# Mutations in a minibinder against a bacterial YkoF domain protein

The target was a bacterial thiamin/hydroxymethyl pyrimidine-binding YkoF putative domain-containing protein.

Target sequence: MNVQAQISIYPLKVDSLSEPIEQFCGVLETHGLEVQTRQMCSYLCGESDIVFKALKEAFDLVSGKYGVVMDLKISNACPAESH

Starting binder sequence: SNSGRSREYRERLRVLLKELKEAVESGDFERGMRVGKEIVETVKELARVEGSEDVLEYADSLQTLLNLAIRTSDEEMKEEYLEIMIIVVKDLLR

A model of the two together, with the target as the first chain:
């Protein structure tokens, strides 16, 4: 099933949010997901198995470098991301 | 003018950021959450004055973090959420 996700990553003990967020989004993109990055969050749509797998891998990468909080909103009530 | 009000709100946020840092450093998380409420309100006003979707996203993130800090009974997690709020406000004021 297709899902829409809104993701915010909050790394701890950093001076800037940008580098950890860029690393996180890079992993998502290696799974073929188009990531729309905003100021405080990222948006994507995709097949649910792909999205959850990509989120797990992206989280694992960033959490290996930083203490982090990941805030997720996920819905299956969205249209296809091609809109 | 809106640019003068925007500057005033940003100066207010710098004061509130210092107060939040002090509250967290002293372990006074009740005070930290009170200051956090003022921060969220001030960032929402800043977003309205600037007409800025980006600033509104900061307000939404800060509101989420504040709600998490208020809701948890774990003081270590309260500290963590308030520390993230500090980072977010610092980034907004960059």
């Amino acid at each position: 099933m297709n899902v829409q996700a809104q993701i915010s990553i909050y790394p701890l003990k950093v001076d800037s949010l940008s580098e950890p967020i860029e690393q996180f989004c890079g992993v998502l993109e290696t799974h073929g997901l188009e990531v729309q990055t905003r100021q405080m969050c990222s948006y994507l749509c995709g097949e649910s198995d792909i999205v959850f797998k990509a989120l797990k891998e992206a989280f694992d990468l960033v959490s290996g470098k930083y203490g982090v909080v990941m805030d997720l909103k996920i819905s299956n009530a969205c249209p296809a991301e091609s809109h | 003018s809106n640019s003068g009000r925007s500057r005033e709100y940003r100066e207010r946020l710098r004061v509130l950021l210092k107060e939040l840092k002090e509250a967290v450093e002293s372990g006074d998380f009740e005070r930290g959450m009170r200051v956090g409420k003022e921060i969220v309100e001030t960032v929402k006003e800043l977003a309205r004055v600037e007409g800025s979707e980006d600033v509104l996203e900061y307000a939404d993130s800060l509101q989420t973090l504040l709600n998490l800090a208020i809701r948890t009974s774990d003081e270590e997690m309260k500290e963590e959420y308030l520390e993230i709020m500090i980072i977010v406000v610092k980034d907004l004021l960059r």

All structures and effects on binding described here were a model's presumably reasonable guesses, and none was measured.

1. The mutant with serine in place of Ile87 honestly looked like a wash for predicted binding. Ile87, on the binder's fourth helix, had rested against target Leu17, whereas the serine found no lasting partner. That hydrophobic contact apparently counted for little in this setting. The starting design remained the template, meaning the best design so far and the one from which the next mutant was made.

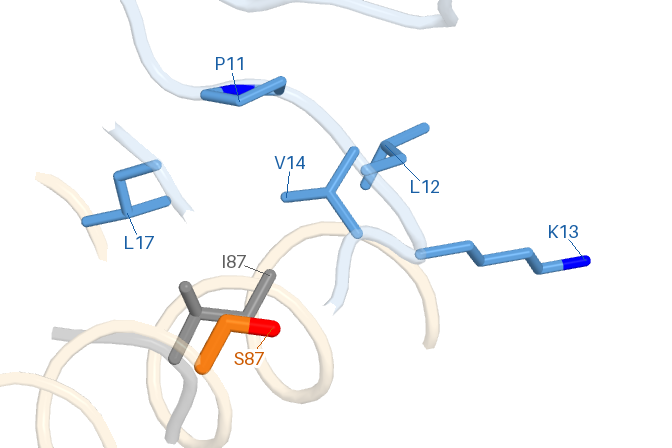
Serine (orange) in place of binder Ile87 (gray), with target Pro11, Leu12, Lys13, Val14 and Leu17 in blue. In every panel, a dashed line is a polar contact in that particular model; the description keeps to bonds found in a majority of the models.

2. For binding to the target, tryptophan in place of Ser61 was predicted to be detrimental. Ser61, on the binder's third helix, had hydrogen-bonded to target Tyr10 and fitted against both Tyr10 and Met40. The mutant could not be placed reliably on the target and was dropped. A bulky indole probably did not fit the space that had suited a small hydroxyl.

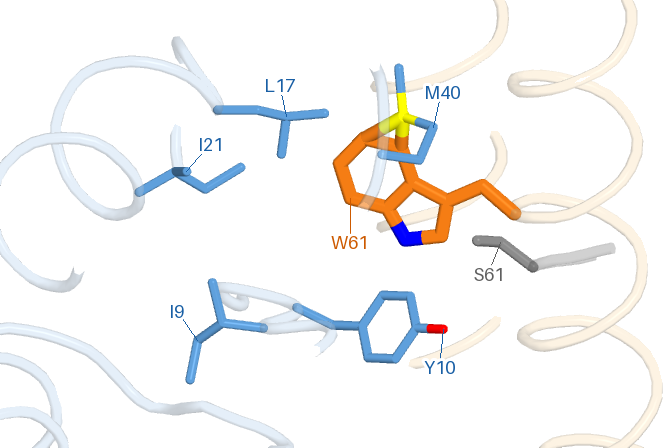
Tryptophan in place of binder Ser61, near target Tyr10, Leu17 and Met40.

3. Giving the binder tyrosine in place of Glu53, asparagine in place of Asp54 and histidine in place of Glu57 resulted in a predicted loss of binding. All three acids on helix 3 had formed salt bridges with target Arg38, and Glu57 had also hydrogen-bonded to the backbone of target Gln39 and Met40. No dependable binding arrangement emerged, so the template stayed. Removing so much negative charge opposite an arginine was a plausible cause, though no single mutation could be blamed.

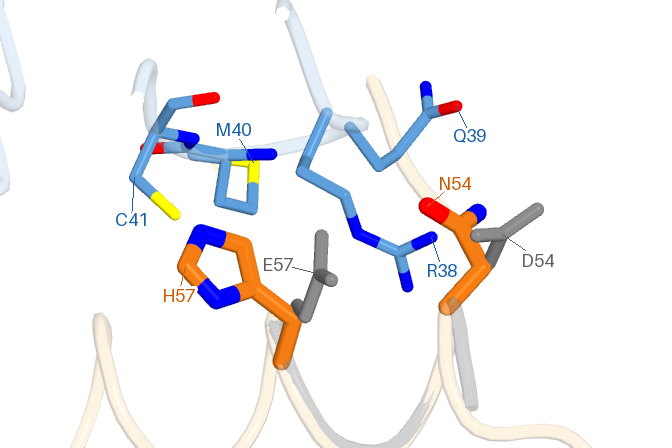
Histidine in place of binder Glu57 and asparagine in place of Asp54, laid onto the template's pose beside target Arg38, Gln39 and Met40.

4. Asparagine in place of Arg94 seemed to leave predicted affinity intact. Neither side chain, at the binder's C-terminal end, held a steady contact with the target, so there was little to lose or gain. The mutation was not kept.

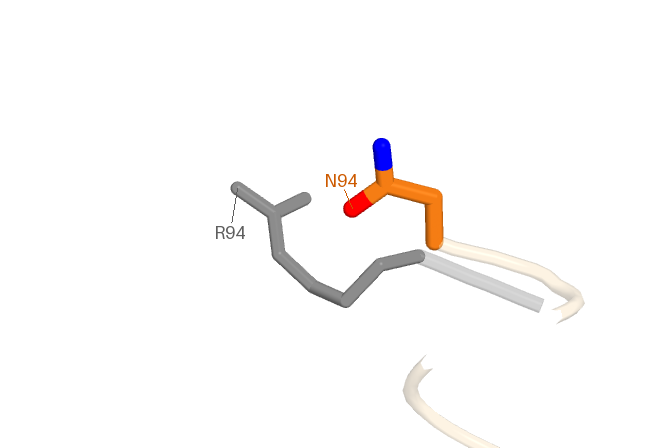
Asparagine in place of binder Arg94, with no target residue close enough to draw.

5. For arginine in place of Lys90, the computed change in binding was essentially nil. Lys90, on binder helix 4, had no regular partner, and the arginine only grazed target Asp15. The charges were complementary, but so marginal a contact apparently added nothing, and the template was unchanged.

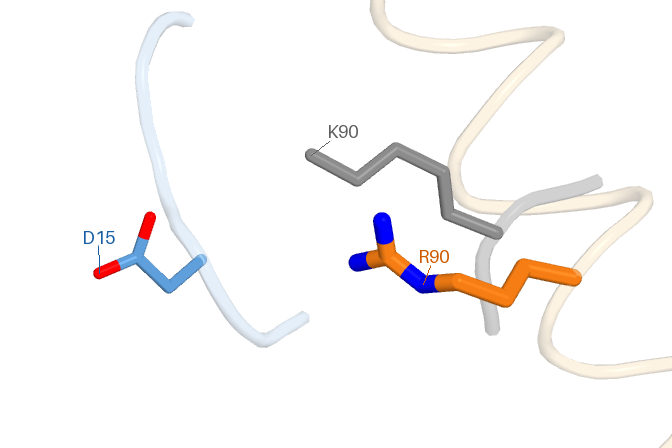
Arginine in place of binder Lys90, with target Asp15.

6. With isoleucine in place of Tyr81, the binder appeared in the model to hold the target about as tightly. A faint contact between this helix 4 position and target Val69 disappeared, while binder Glu76 and Glu80 gained salt bridges to target Lys13. Those pairs brought no net benefit, perhaps because water competes well for charged groups. Tyr81 stayed.

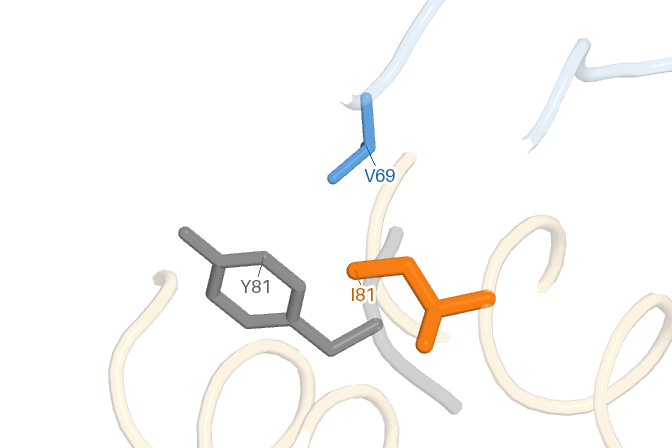
Isoleucine in place of binder Tyr81, with target Val69.

7. The mutant with serine in place of Tyr58, threonine in place of Ile87 and isoleucine in place of Lys90 looked like a step backward in predicted binding. It had no trustworthy placement on the target and was discarded. Binder Tyr58, on helix 3, had hydrogen-bonded to target Gln39 and lain against Gln39 and Met40. Since positions 87 and 90 had tolerated other substitutions, losing that ring was the likeliest cause, although it was not tested alone.

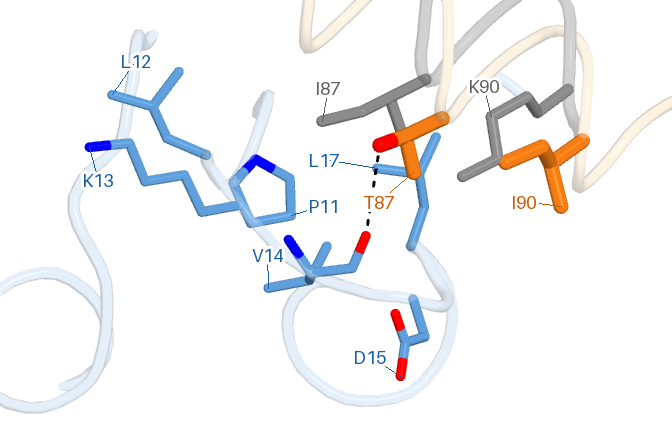
Threonine in place of binder Ile87 and isoleucine in place of Lys90, near target Pro11 to Asp15 and Leu17.

8. Alanine in place of Ile84 was beneficial for modelled binding. The isoleucine, on binder helix 4, had pressed against target Tyr10, Leu12 and Val69, while the alanine merely brushed Leu12. Elsewhere, binder Thr64, Leu68 and Glu80 gained contacts with target Tyr10, Val69 and Lys13, respectively, although binder Glu57 lost its hydrogen bond to the backbone of target Met40. The branched side chain may have propped the surfaces apart, so that trimming it let its neighbours settle in. This mutant became the template.

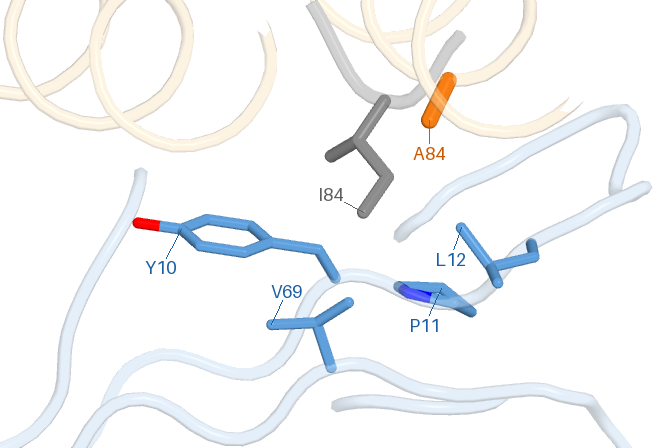
Alanine in place of binder Ile84, with target Tyr10, Pro11, Leu12 and Val69.

9. When the binder took on asparagine in place of Glu57, tyrosine in place of Thr64 and valine in place of Ile87, the expected result was no real change in binding. Asn57 lacked the salt bridge to target Arg38 but hydrogen-bonded to the backbone of target Gln39. Binder Tyr64 reached target Asp71 as well as Tyr10, and binder Val87 met target Val14, Ser16 and Leu17. Gains and losses may have cancelled, and none of the three was kept.

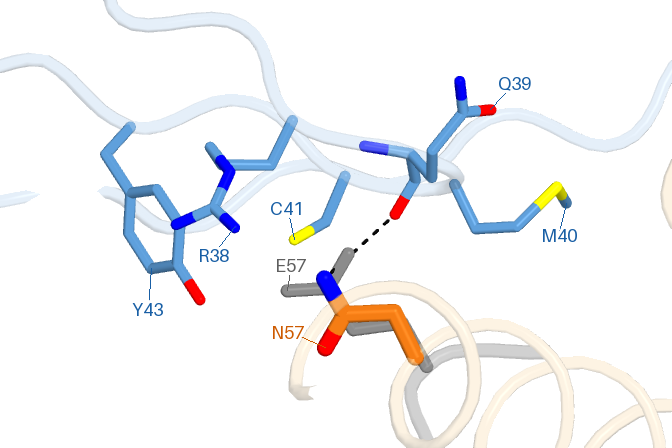
Asparagine in place of binder Glu57, with target Arg38, Gln39, Met40 and Cys41.

10. Glutamine in place of Glu38, alanine in place of Glu80 and asparagine in place of Ile87 together seemed to preserve computed affinity. Binder position 38, on helix 2, had no lasting target contact. Ala80 gave up a salt bridge to target Lys13, while Asn87 hydrogen-bonded to the backbone of target Val14 and stayed against Leu17. Binder Tyr81 picked up target Leu12, but binder Glu53 and Asp91 let go of target Arg38 and Leu17, respectively. The exchange was apparently even, and the template stood.

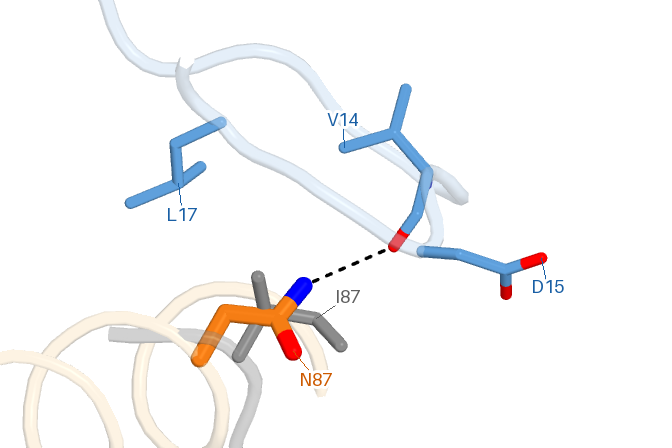
Asparagine in place of binder Ile87, with target Val14, Asp15 and Leu17.

11. For aspartate in place of Glu25, asparagine in place of Thr64 and alanine in place of Glu80, the predicted change in binding was an increase. On binder helix 3, Asn64 traded contact with target Tyr10 for a hydrogen bond to target Asp71, a natural partner for an amide donor. Ala80 left target Lys13 and only skimmed Leu12 and Val69, and position 25, on helix 1, stayed out of contact. Binder Glu57 regained its backbone bond to target Met40 and binder Glu83 met target Leu12, while binder Asp54 and Leu68 lost target Arg38 and Val69, respectively. The credit could not be divided, and all three mutations entered the template.

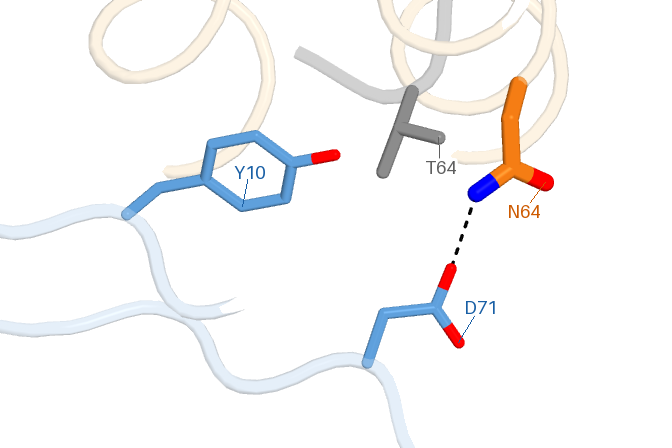
Asparagine in place of binder Thr64, with target Tyr10 and Asp71.

12. With lysine in place of Arg34, histidine in place of Asn64 and asparagine in place of Ile87, the binder was predicted to bind far less tightly. Position 34, on helix 2, had no steady partner, and His64 still hydrogen-bonded to target Asp71. Asn87 exchanged packing against target Leu12, Lys13 and Leu17 for a bond to the backbone of Pro11, and binder Glu83 lost target Leu12. These contacts did not explain so large a drop, particularly as Asn87 had been tolerated in mutant 10. The template was retained.

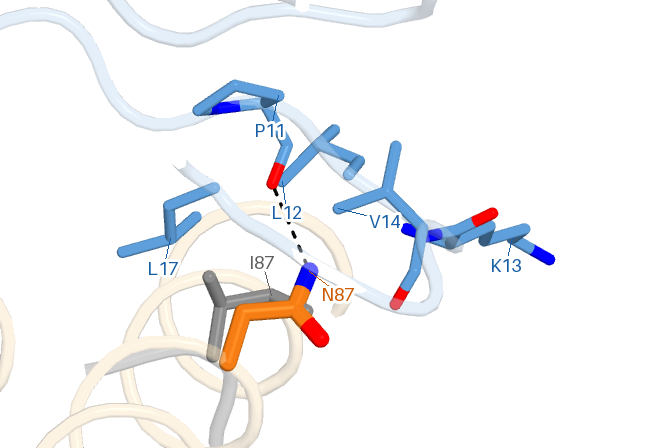
Asparagine in place of binder Ile87, with target Pro11, Leu12, Lys13 and Leu17.

13. The mutant with tyrosine in place of Glu57 honestly looked like a long step backward in modelled binding. The glutamate had lain along target Arg38, Gln39 and Met40, pairing with the arginine's charge and hydrogen-bonding to the backbone of the other two. A large neutral ring presumably could not reproduce that fit. The mutant settled into no convincing position and was set aside.

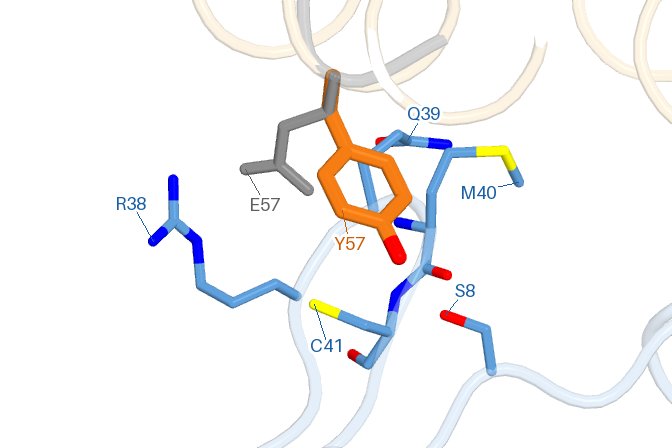
Tyrosine in place of binder Glu57, laid onto the template's pose beside target Arg38, Gln39, Met40 and Cys41.

14. For predicted binding, glutamate in place of Asp91 was neutral. Either acid on binder helix 4 leaned against target Leu17, so the extra methylene seemed to offer nothing new. Binder Glu57 lost its packing against target Met40 without evident cost, and Asp91 was retained.

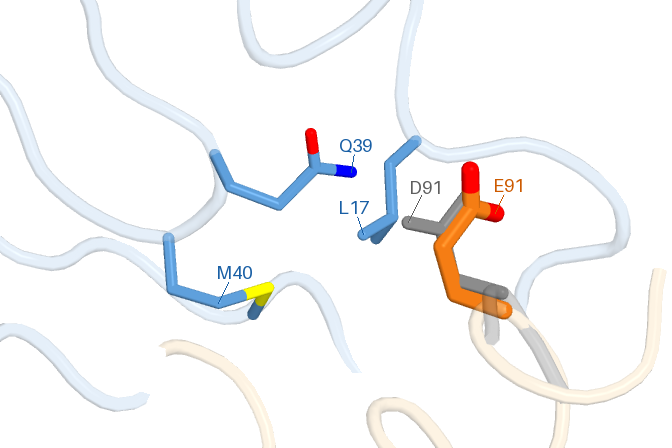
Glutamate in place of binder Asp91, with target Leu17, Gln39 and Met40.

15. Putting serine in place of Ile87 in the current template resulted in a predicted improvement in binding. The isoleucine had packed against target Leu12, Lys13 and Leu17, whereas the serine hydrogen-bonded to the backbone of target Pro11 and Lys13. Binder Glu83 and Lys90 also gained salt bridges to target Lys13 and Asp15, respectively. The same mutation had made no difference in mutant 1, so the intervening changes had probably positioned helix 4 where a short hydroxyl could reach this loop. Ser87 joined the template.

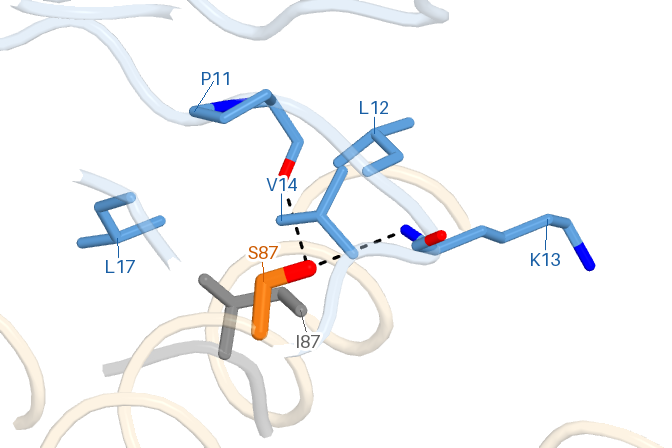
Serine in place of binder Ile87, with target Pro11, Leu12, Lys13, Val14 and Leu17.

16. Tyrosine in place of Ser87 seemed to diminish modelled affinity sharply. The tyrosine lay against target Lys13 and Val14 and bonded to the backbone of Val14, but the serine's bonds were gone. Binder Glu83 lost its hold on target Leu12 and its salt bridge to Lys13, and binder Lys90 no longer packed against target Asp15. The ring probably pushed the loop away from the helix. Ser87 stayed.

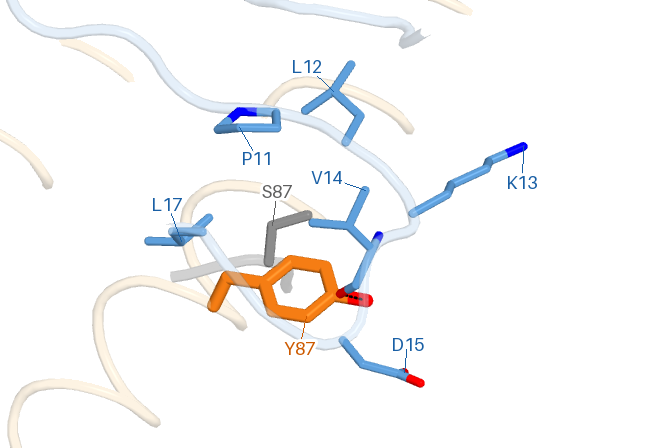
Tyrosine in place of binder Ser87, with target Pro11 to Asp15 and Leu17.

17. For threonine in place of Asn64, glycine in place of Ser87 and asparagine in place of Arg94, the computed change in binding was a decrease. Each removed hydrogen bonding to the target: position 64 with Asp71, position 87 with the loop backbone, and position 94 with Ser16 and Ser18, which the arginine reached in this template. Binder Glu83 and Lys90 also lost loop contacts. Any of these losses could have contributed, and the mutant was not kept.

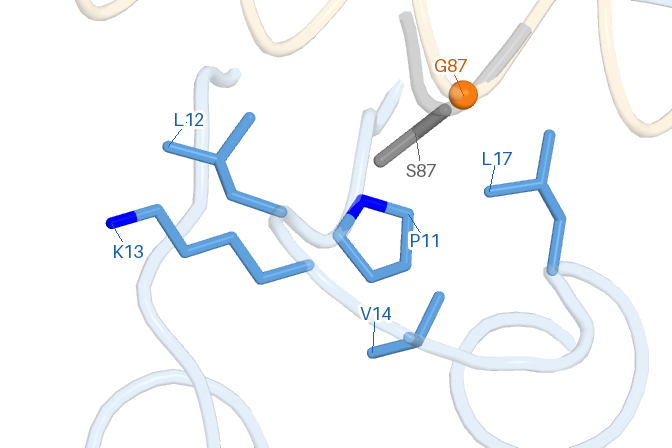
Glycine in place of binder Ser87, with target Pro11, Lys13 and Leu17.

18. With asparagine in place of Asp54, threonine in place of Glu57 and methionine in place of Val88, the binder was expected to hold the target much less tightly. Asn54 lost target Gln39, and Thr57 touched Gln39 without the glutamate's salt bridge or backbone bonds. Binder Tyr58 and Ser61 also lost their hydrogen bonds to target Gln39 and Tyr10, respectively. Met88, on helix 4, contacted target Tyr10 and Met40 as the valine had. The damage appeared along helix 3, though the methionine's bulk could have played a part. The template was unchanged.

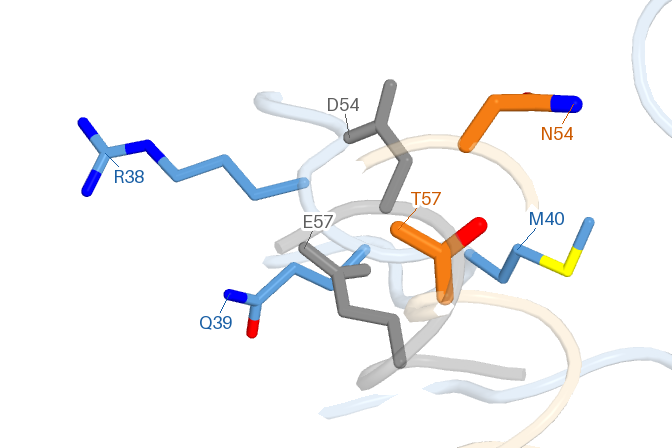
Threonine in place of binder Glu57 and asparagine in place of Asp54, with target Arg38, Gln39 and Met40.

19. The mutant with asparagine in place of Arg94 looked like a wash for predicted binding. The arginine's hydrogen bonds to target Ser16 and Ser18 gave way to glancing contact with Asp15 and Ser16, and binder Glu83 lost its salt bridge to target Lys13. Those interactions therefore seemed dispensable, which pointed to position 64, position 87 or both as the trouble in mutant 17. The template kept Arg94.

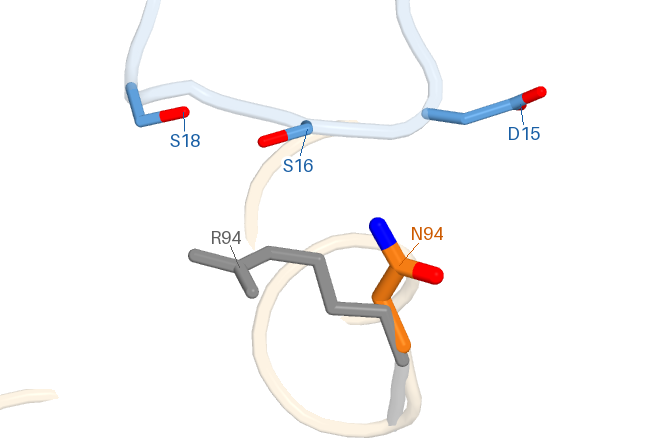
Asparagine in place of binder Arg94, with target Asp15, Ser16 and Ser18.

The best design overall was mutant 15, which had a confidently modelled interface and was predicted to bind far better than the start. It carried aspartate in place of Glu25, asparagine in place of Thr64, alanine in place of both Glu80 and Ile84, and serine in place of Ile87.

Final binder sequence: SNSGRSREYRERLRVLLKELKEAVDSGDFERGMRVGKEIVETVKELARVEGSEDVLEYADSLQNLLNLAIRTSDEEMKEAYLEAMISVVKDLLR

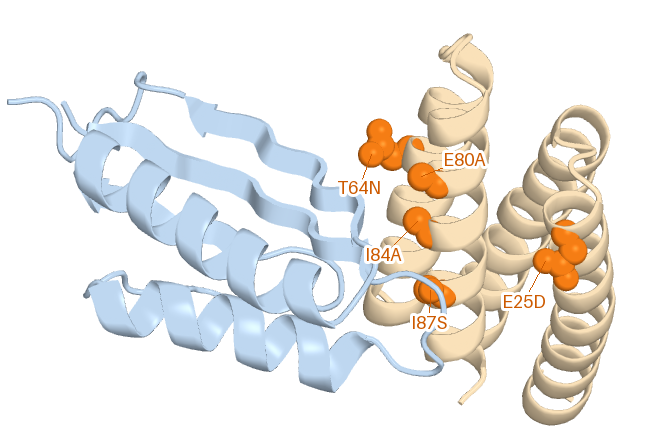
The whole final complex, with the target pale blue, the binder pale orange and the side chains that differ from the start as orange spheres.

On binder helix 3, the predictions favored glutamate at 57 and tyrosine at 58 against the target's Arg38 to Met40 loop, along with a small hydroxyl at 61 for target Tyr10. Binder Leu65 and, from helix 4, Val88 supplied hydrophobic packing around that tyrosine. Asparagine at 64, facing target Asp71, belonged to a favored combination but was never tested alone. On helix 4, the predictions favored alanine at 84 and, once the other retained mutations were present, serine at 87 to bond with the backbone of target Pro11 and Lys13. Binder positions 81, 90, 91 and 94 tolerated the single substitutions tried.

The predictions argued against large aromatic rings at binder positions 57, 61 and 87, and against removing the acids at 53, 54 and 57 together. The only replacement tolerated at 57 was asparagine, which came with other mutations and kept a bond to the target backbone. Overall, they favored keeping the polar contacts of helix 3 and using small side chains where helix 4 met the target's loop.